Side chain choices for a minibinder against rubrerythrin

A leucine sits on a helix of the target, rubrerythrin, offering a nonpolar foothold between an aspartate and a glutamate. Across it lies the starting design, a minibinder of 63 residues in three helices. All structures and binding outcomes described here are computational predictions, and none comes from an experiment.

Target sequence: MATNHDMINELRKSYAMELETVENYLANSIDLDGVRAEEIKKALLRDIEEELGHARKLGNLIKVLEGRVPGSLDLARGQRYLQPPDDSTDLIAVIRGVIRAEEEAIDQYKKLIKMRDPVDLVTQDLILEITGEEQAHRRQFIGFLYEYERGEAKRLTAAAA

Starting binder sequence: MTLAERIERIAARLGGDDPAERAAYRAFLRDFFDDIEFEDLREDGLSIDDPEDVAWVRRLLGR

Folding the sequences together gives this model.
Amino acid sequence: MATNHDMINELRKSYAMELETVENYLANSIDLDGVRAEEIKKALLRDIEEELGHARKLGNLIKVLEGRVPGSLDLARGQRYLQPPDDSTDLIAVIRGVIRAEEEAIDQYKKLIKMRDPVDLVTQDLILEITGEEQAHRRQFIGFLYEYERGEAKRLTAAAA
Amino acid sequence: MTLAERIERIAARLGGDDPAERAAYRAFLRDFFDDIEFEDLREDGLSIDDPEDVAWVRRLLGR
């Protein structure tokens, strides 16, 4: 009833978010330059495959709930922080953008699970699986951030000496 | 299968052979679901890709 309608609307937002993430991960995986870009690009491309899988499962759930899956003209946009940076060698901007995108995804899935659909166990199980994968993406990019920042600190220390 | 068992399966998949990573994923997922009531899953879990699970959800929704 009203709970199913509200759930469908939030699932449509999550579906749009996953597809926008695919688009921006792809754009960044192509546009990044530099000697350290290869591992970032590999991670982005691998994460794209999982994000597409998330979108497919969310779309299927929308259909199970008798909603309509949105076409491209109905997909919300909002990932300003994940656009390819003007400096194509700015790996830290991309890494930080990915971490923020993963955090916003986790927040959206927390919202979905707290809508308290009393009997939709398929939604709960799906959200458990997807949220774990988003946290794994987030953790991987946090690792990249630490590695880049340690290298930057070492470079600045060497320059000062 | 309980929520705790399901979380452990996912944490093990994500953390691989690293006990610290498995513990971190377990803690994250446990905290994520801390205030959510979650009925025990069937032994083999639930999947949106399984027609029997979809049919079961539709029955619960009054379909």

Every substitution is in the binder. Each variant is made from the running best and compared with it, beginning with the starting design.

1. Q: What does Leu41Arg, in the second helix, do?

A: It is predicted to be very harmful. Leu41 has no steady contact with the target, yet with arginine there the binder cannot be placed with confidence. Lost contacts do not explain this, but the leucine may support the binder's own fold in a way that a charged side chain cannot.

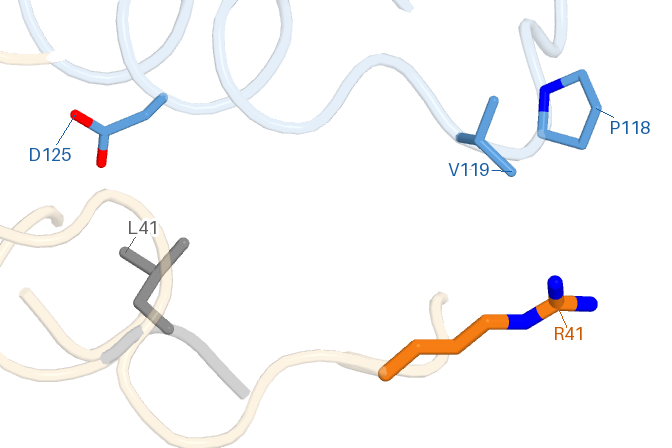
Leu41Arg is overlaid on the earlier pose, with the old side chain gray, the new one orange, and target Pro118, Val119 and Asp125 blue. Dashes in these pictures mark polar contacts in a single prediction; the text follows the consensus of the predictions, so the two can differ.

2. Q: How does the binder fare with Tyr25Gln in the second helix and Ile48Pro in the following loop?

A: It ranks higher and becomes the running best. Tyr25 rests against target Gln135 and Ala136, whereas Gln25 lies against target Gly132 and hydrogen bonds to its backbone, which glycine leaves accessible. Pro48 gives up the isoleucine's contacts with target Lys57, Asn60, Leu61 and Val122. The binder also shifts, its Arg6 gaining a hydrogen bond to target Gln124 and its Arg13 losing a salt bridge to target Glu133. Either substitution, or both, could account for the gain.

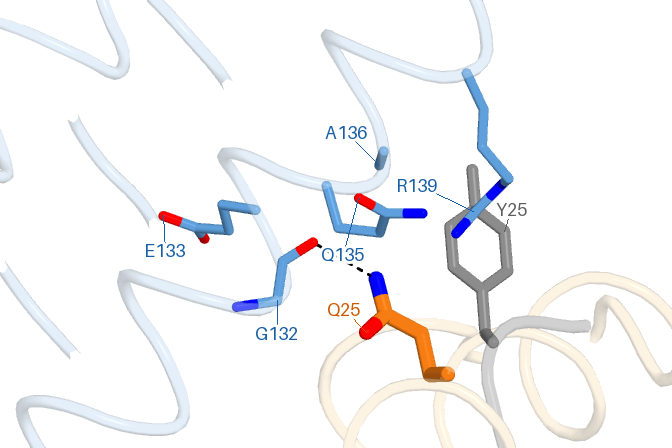
Tyr25Gln is shown with target Gly132, Gln135 and Ala136.

3. Q: What follows from Ile36Asp, in the second helix?

A: Predicted affinity falls sharply. Ile36 nestles against target Lys110, Ile113 and Lys114, and the aspartate variant has no reliable placement. An acid might seem suited to two lysines, but their long carbon stems and the isoleucine probably form a nonpolar patch where burying a charge is costly.

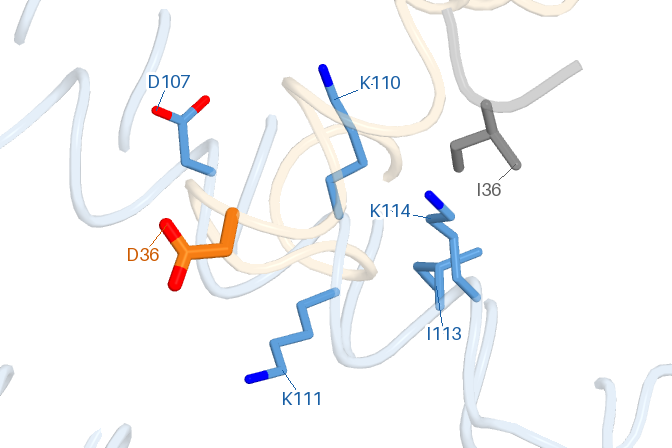
Ile36Asp is overlaid on the earlier pose beside target Lys110, Ile113 and Lys114.

4. Q: How does Arg6Tyr, in the first helix, compare?

A: The modelled interaction gets weaker. Arg6 touches target Leu121, hydrogen bonds to Gln124 and forms a salt bridge with Asp125. Tyrosine hydrogen bonds to target Gln124 and Asp125 and reaches Leu128, the site's central leucine, but these contacts apparently do not make up for the lost charge pair.

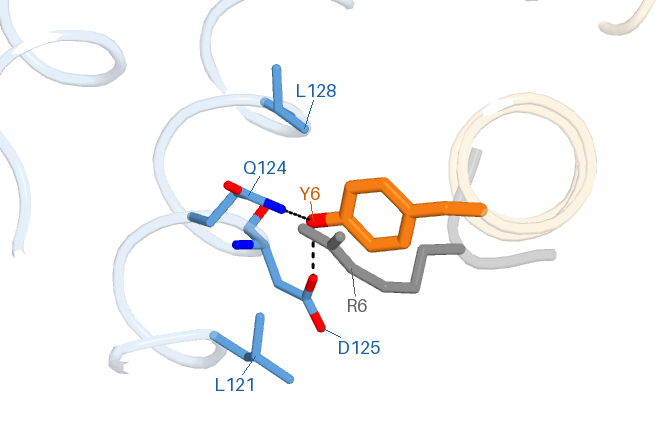
Arg6Tyr appears with target Leu121, Gln124, Asp125 and Leu128.

5. Q: What happens when Ile10Ser in the first helix joins Phe32Gln and Phe33Val in the second?

A: The variant ranks far lower, and its position on the target is uncertain. All three original side chains meet target Leu128, and binder Phe32 also covers target Ile106, Lys110, Ile113 and Thr131. Smaller or more polar replacements likely dismantle this hydrophobic cluster, though their separate effects are unknown.

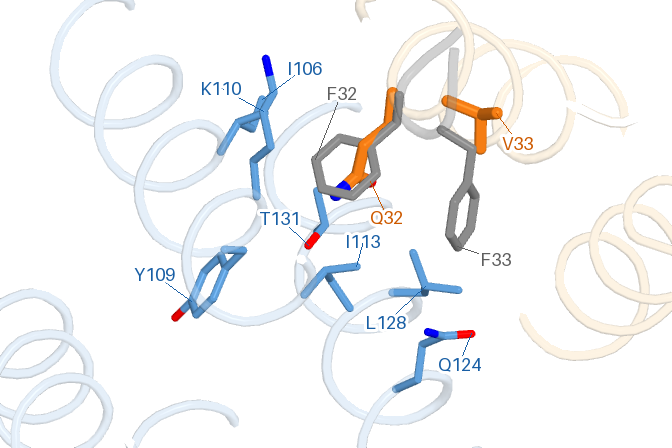
Phe32Gln and Phe33Val are overlaid on the earlier pose near target Ile106, Gln124, Leu128 and Thr131.

6. Q: What is the effect of Phe28Leu, Asp40Gln and Glu43Gln, all in the second helix?

A: The predicted effect is strongly negative, and no dependable complex emerges. In the running best, Phe28 spreads over target Ile106, Thr131, Gly132 and Gln135, while Glu43 forms a salt bridge with target Lys114, which binder Asp40 only grazes. Losing the broad ring, the charge pair or both could explain the drop.

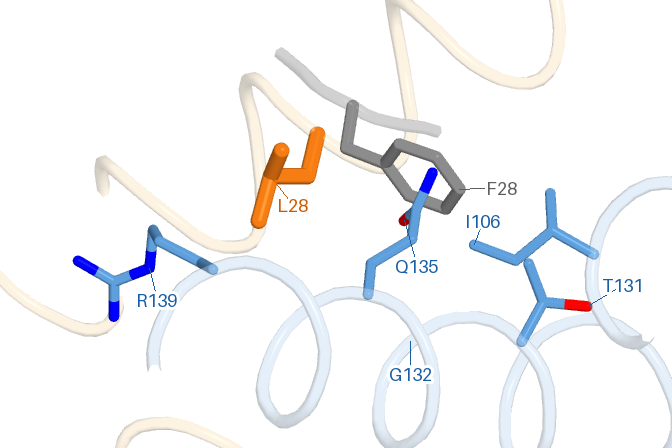
Phe28Leu is shown with target Ile106, Thr131, Gly132 and Gln135.

7. Q: Where does Ile10Asn rank on its own?

A: It ranks far lower. From the first helix, Ile10 presses against target Asp125, Leu128 and Glu129, and with asparagine the binder finds no convincing placement. The two side chains are similar in size, which suggests that nonpolar character matters here despite the acids nearby.

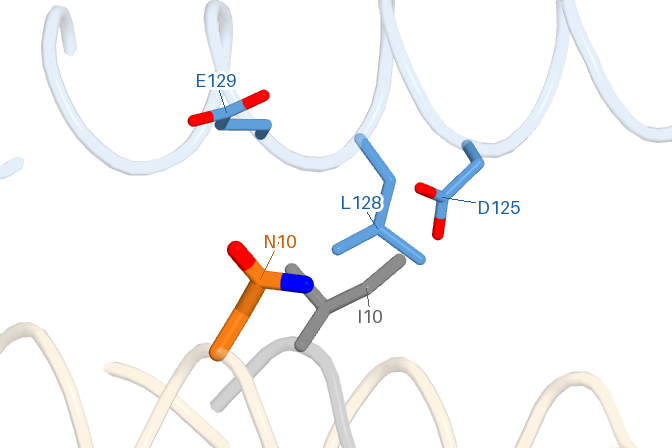
Ile10Asn appears beside target Asp125, Leu128 and Glu129.

8. Q: And what about Arg6Asn, one turn earlier?

A: The modelled interaction gets much weaker, leaving the binding geometry unresolved. Asparagine can form hydrogen bonds, but it has no charge to pair with target Asp125. It is probably also too short to reach target Gln124 as arginine and tyrosine do.

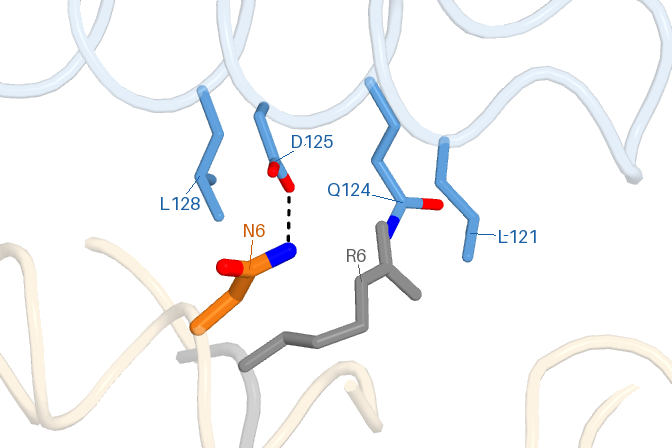
Arg6Asn is drawn with target Leu121, Gln124, Asp125 and Leu128.

9. Q: What comes of Asp40Ile, late in the second helix?

A: Predicted affinity rises, and this variant becomes the running best. Where the aspartate hardly reaches target Lys114, isoleucine settles against it. The likely benefit is nonpolar contact with the lysine's carbon stem, which leaves its charged tip available to binder Glu43.

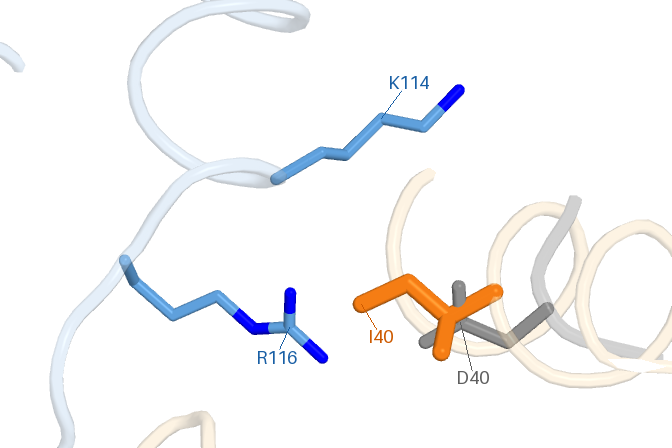
Asp40Ile is shown with target Lys114 and Arg116.

10. Q: How do Arg6Glu and Phe32His, in the first and second helices, fare together?

A: The pair is predicted to be very harmful, and no trustworthy arrangement results. Glutamate puts a negative charge where arginine pairs with target Asp125. Histidine offers a smaller, more polar ring where phenylalanine meets target Ile106, Lys110, Leu128 and Thr131. Repulsion and poorer packing are both plausible causes.

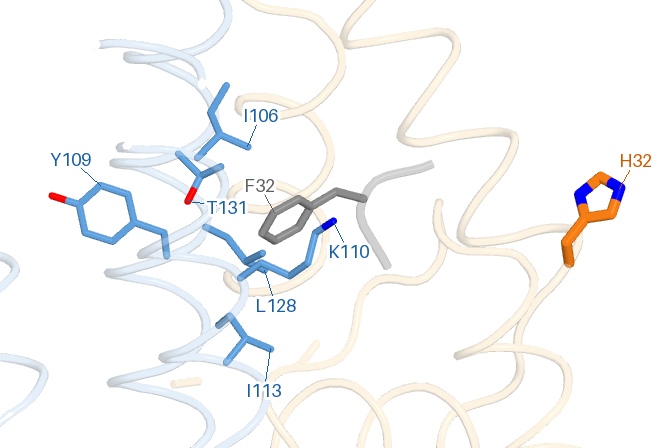
Phe32His is overlaid on the earlier pose near target Ile106, Lys110, Leu128 and Thr131.

11. Q: What does Asp17Arg do in the loop between the first two helices?

A: It is predicted to be harmless, ranking about the same, and is not carried forward. Neither side chain keeps a contact with the target, which probably explains why reversing the charge matters so little. Binder Leu14 gains a contact with target Glu129, without evident benefit.

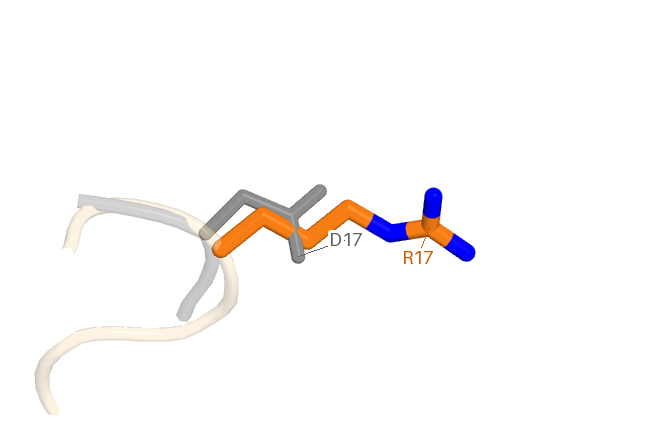
Asp17Arg is shown with no target residue near enough to draw.

12. Q: What results from pairing Ile10Arg with Phe32Gln?

A: Predicted affinity drops steeply, and the binder has no well-defined position. Arginine could in principle pair with target Asp125 or Glu129, both neighbours of binder Ile10. However, both substitutions take nonpolar side chains away from target Leu128, and any new attraction seems not to compensate. The blame cannot be divided between them.

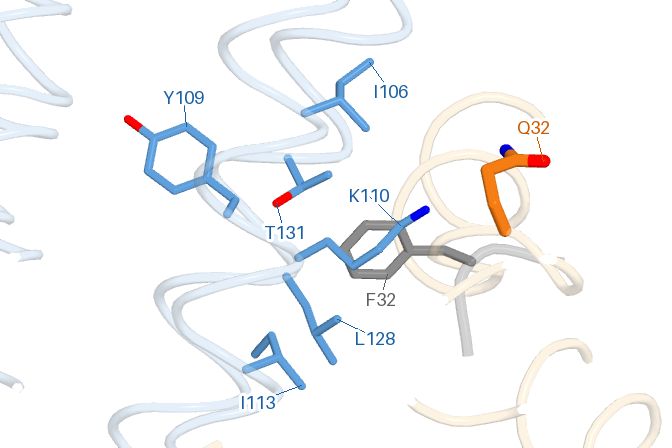
Phe32Gln is overlaid on the earlier pose beside target Ile106, Lys110, Leu128 and Thr131.

13. Q: How do Asp34Arg and Phe38Leu in the second helix, with Arg63Ile at the chain's end, compare?

A: The set is predicted to be helpful, and all three enter the running best. Although Phe38 and Arg63 touch the target in the starting design, none of these positions does so steadily just before or after this change. Elsewhere, binder Leu60 loses its contact with target Pro118. The contacts do not explain the gain.

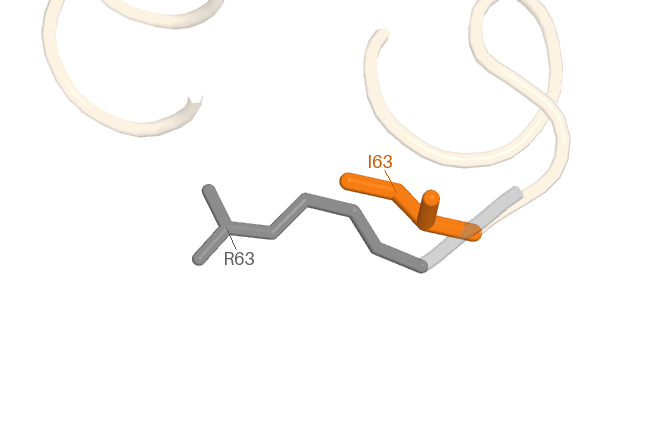
Arg63Ile is shown with no target residue close enough to include.

14. Q: What happens with Glu21Trp, near the start of the second helix?

A: The predicted effect is negative. Glu21 forms a salt bridge with target Arg139, whereas tryptophan leans on that arginine and on target Ala136. Binder Phe28 also loses target Gly132, while binder Leu60 picks up target Asp117. The charge pair appears to be worth more than added bulk.

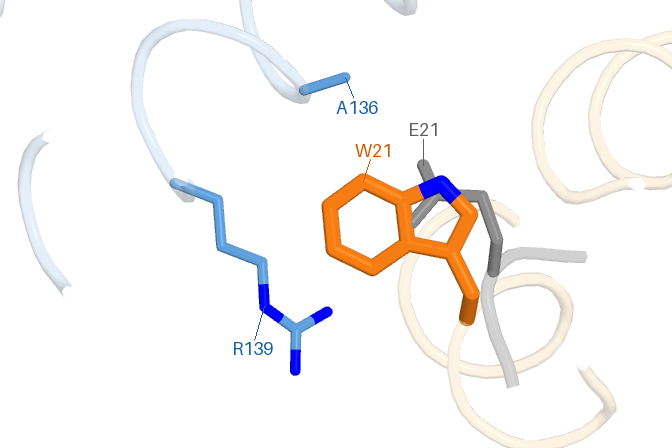
Glu21Trp appears with target Ala136 and Arg139.

15. Q: Where does a variant with Ile10Thr, Gln25Tyr and Phe28Tyr stand?

A: It ranks lower. In the first helix, Thr10 keeps target Leu128 and Glu129 but loses Asp125. In the second, Tyr25 touches target Gly132 and Ala136 without glutamine's backbone hydrogen bond, and Tyr28 gains a hydrogen bond to target Thr131 but leaves Ile106. Each substitution gives something up, so any of them may contribute.

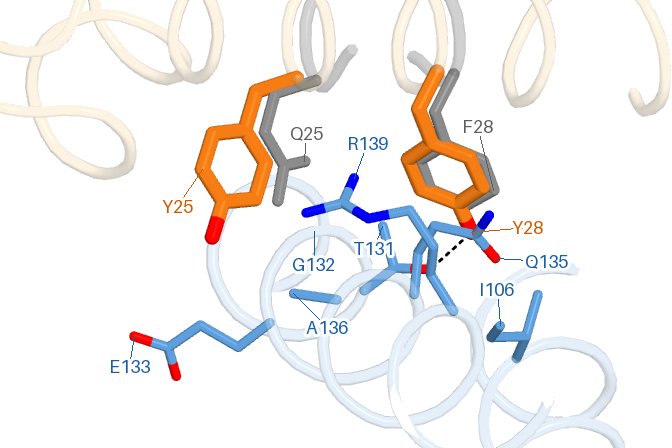
Phe28Tyr and Gln25Tyr are shown with target Ile106, Thr131, Gly132, Gln135 and Ala136.

16. Q: What do Arg9Lys in the first helix and Ile36Ala in the second do?

A: Predicted affinity is essentially unchanged, and the running best stays. Position 9 makes no lasting target contact with either side chain. Ala36 still meets target Lys110, Ile113 and Lys114, while binder Phe32 gains target Tyr109 and Ile113, perhaps compensating for the lost bulk. This suggests that aspartate's trouble at position 36 is charge or polarity more than size.

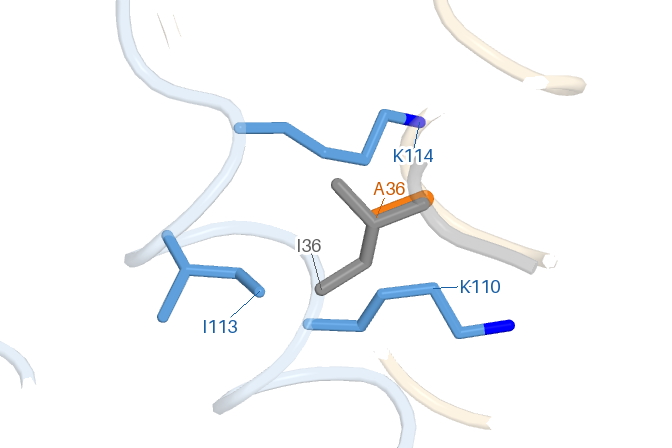
Ile36Ala is drawn with target Lys110, Ile113 and Lys114.

17. Q: How does the binder respond to Glu21Tyr and Phe32Gly, both in the second helix?

A: The modelled interaction gets far weaker. Tyr21 loses the salt bridge to target Arg139, and Gly32 merely brushes target Gln135 in place of the ring's broad contacts. The binder shifts, and its Ile10 leaves target Asp125 and Leu128. Both losses may matter, and glycine may also loosen the helix.

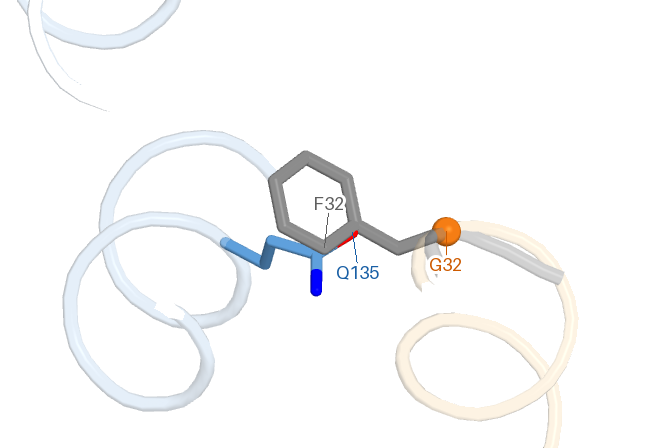
Phe32Gly is shown near target Gln135, with the old binder overlaid on the new pose.

The overall best is variant 13, which carries Tyr25Gln, Asp34Arg, Phe38Leu, Asp40Ile, Ile48Pro and Arg63Ile. It ranks far higher than the starting design, and its interface is predicted with confidence.

Final binder sequence: MTLAERIERIAARLGGDDPAERAAQRAFLRDFFRDIELEILREDGLSPDDPEDVAWVRRLLGI

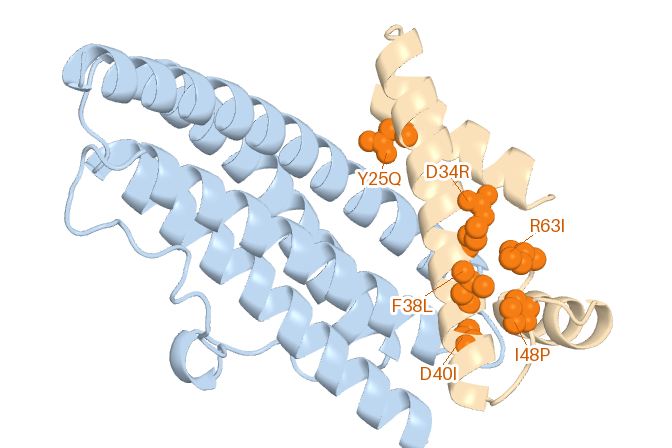
The final complex shows the target in pale blue and the binder in pale orange, with side chains that differ from the start as orange spheres.

The predictions favor a nonpolar centre, with binder Ile10, Leu29, Phe32 and Phe33 gathered around target Leu128, and binder Phe28 lying over target Ile106 and Gly132. The evidence is most direct for Ile10, since the phenylalanines change only alongside other residues. Nonpolar side chains also suit binder positions 36 and 40 beside target Lys114, with isoleucine at both, although alanine appears tolerable at 36.

Around this centre, the predictions favor matched polar partners. These are binder Arg6 for target Gln124 and Asp125, binder Glu21 for target Arg139 and, less certainly, binder Gln25 for the backbone of target Gly132 and binder Glu43 for target Lys114. They count against polar replacements at position 10, aspartate at 36, trading the salt bridges at 6 and 21 for neutral side chains, and combinations that remove the central phenylalanines. They also favor keeping binder Leu41 over arginine, even though it makes no steady contact with the target.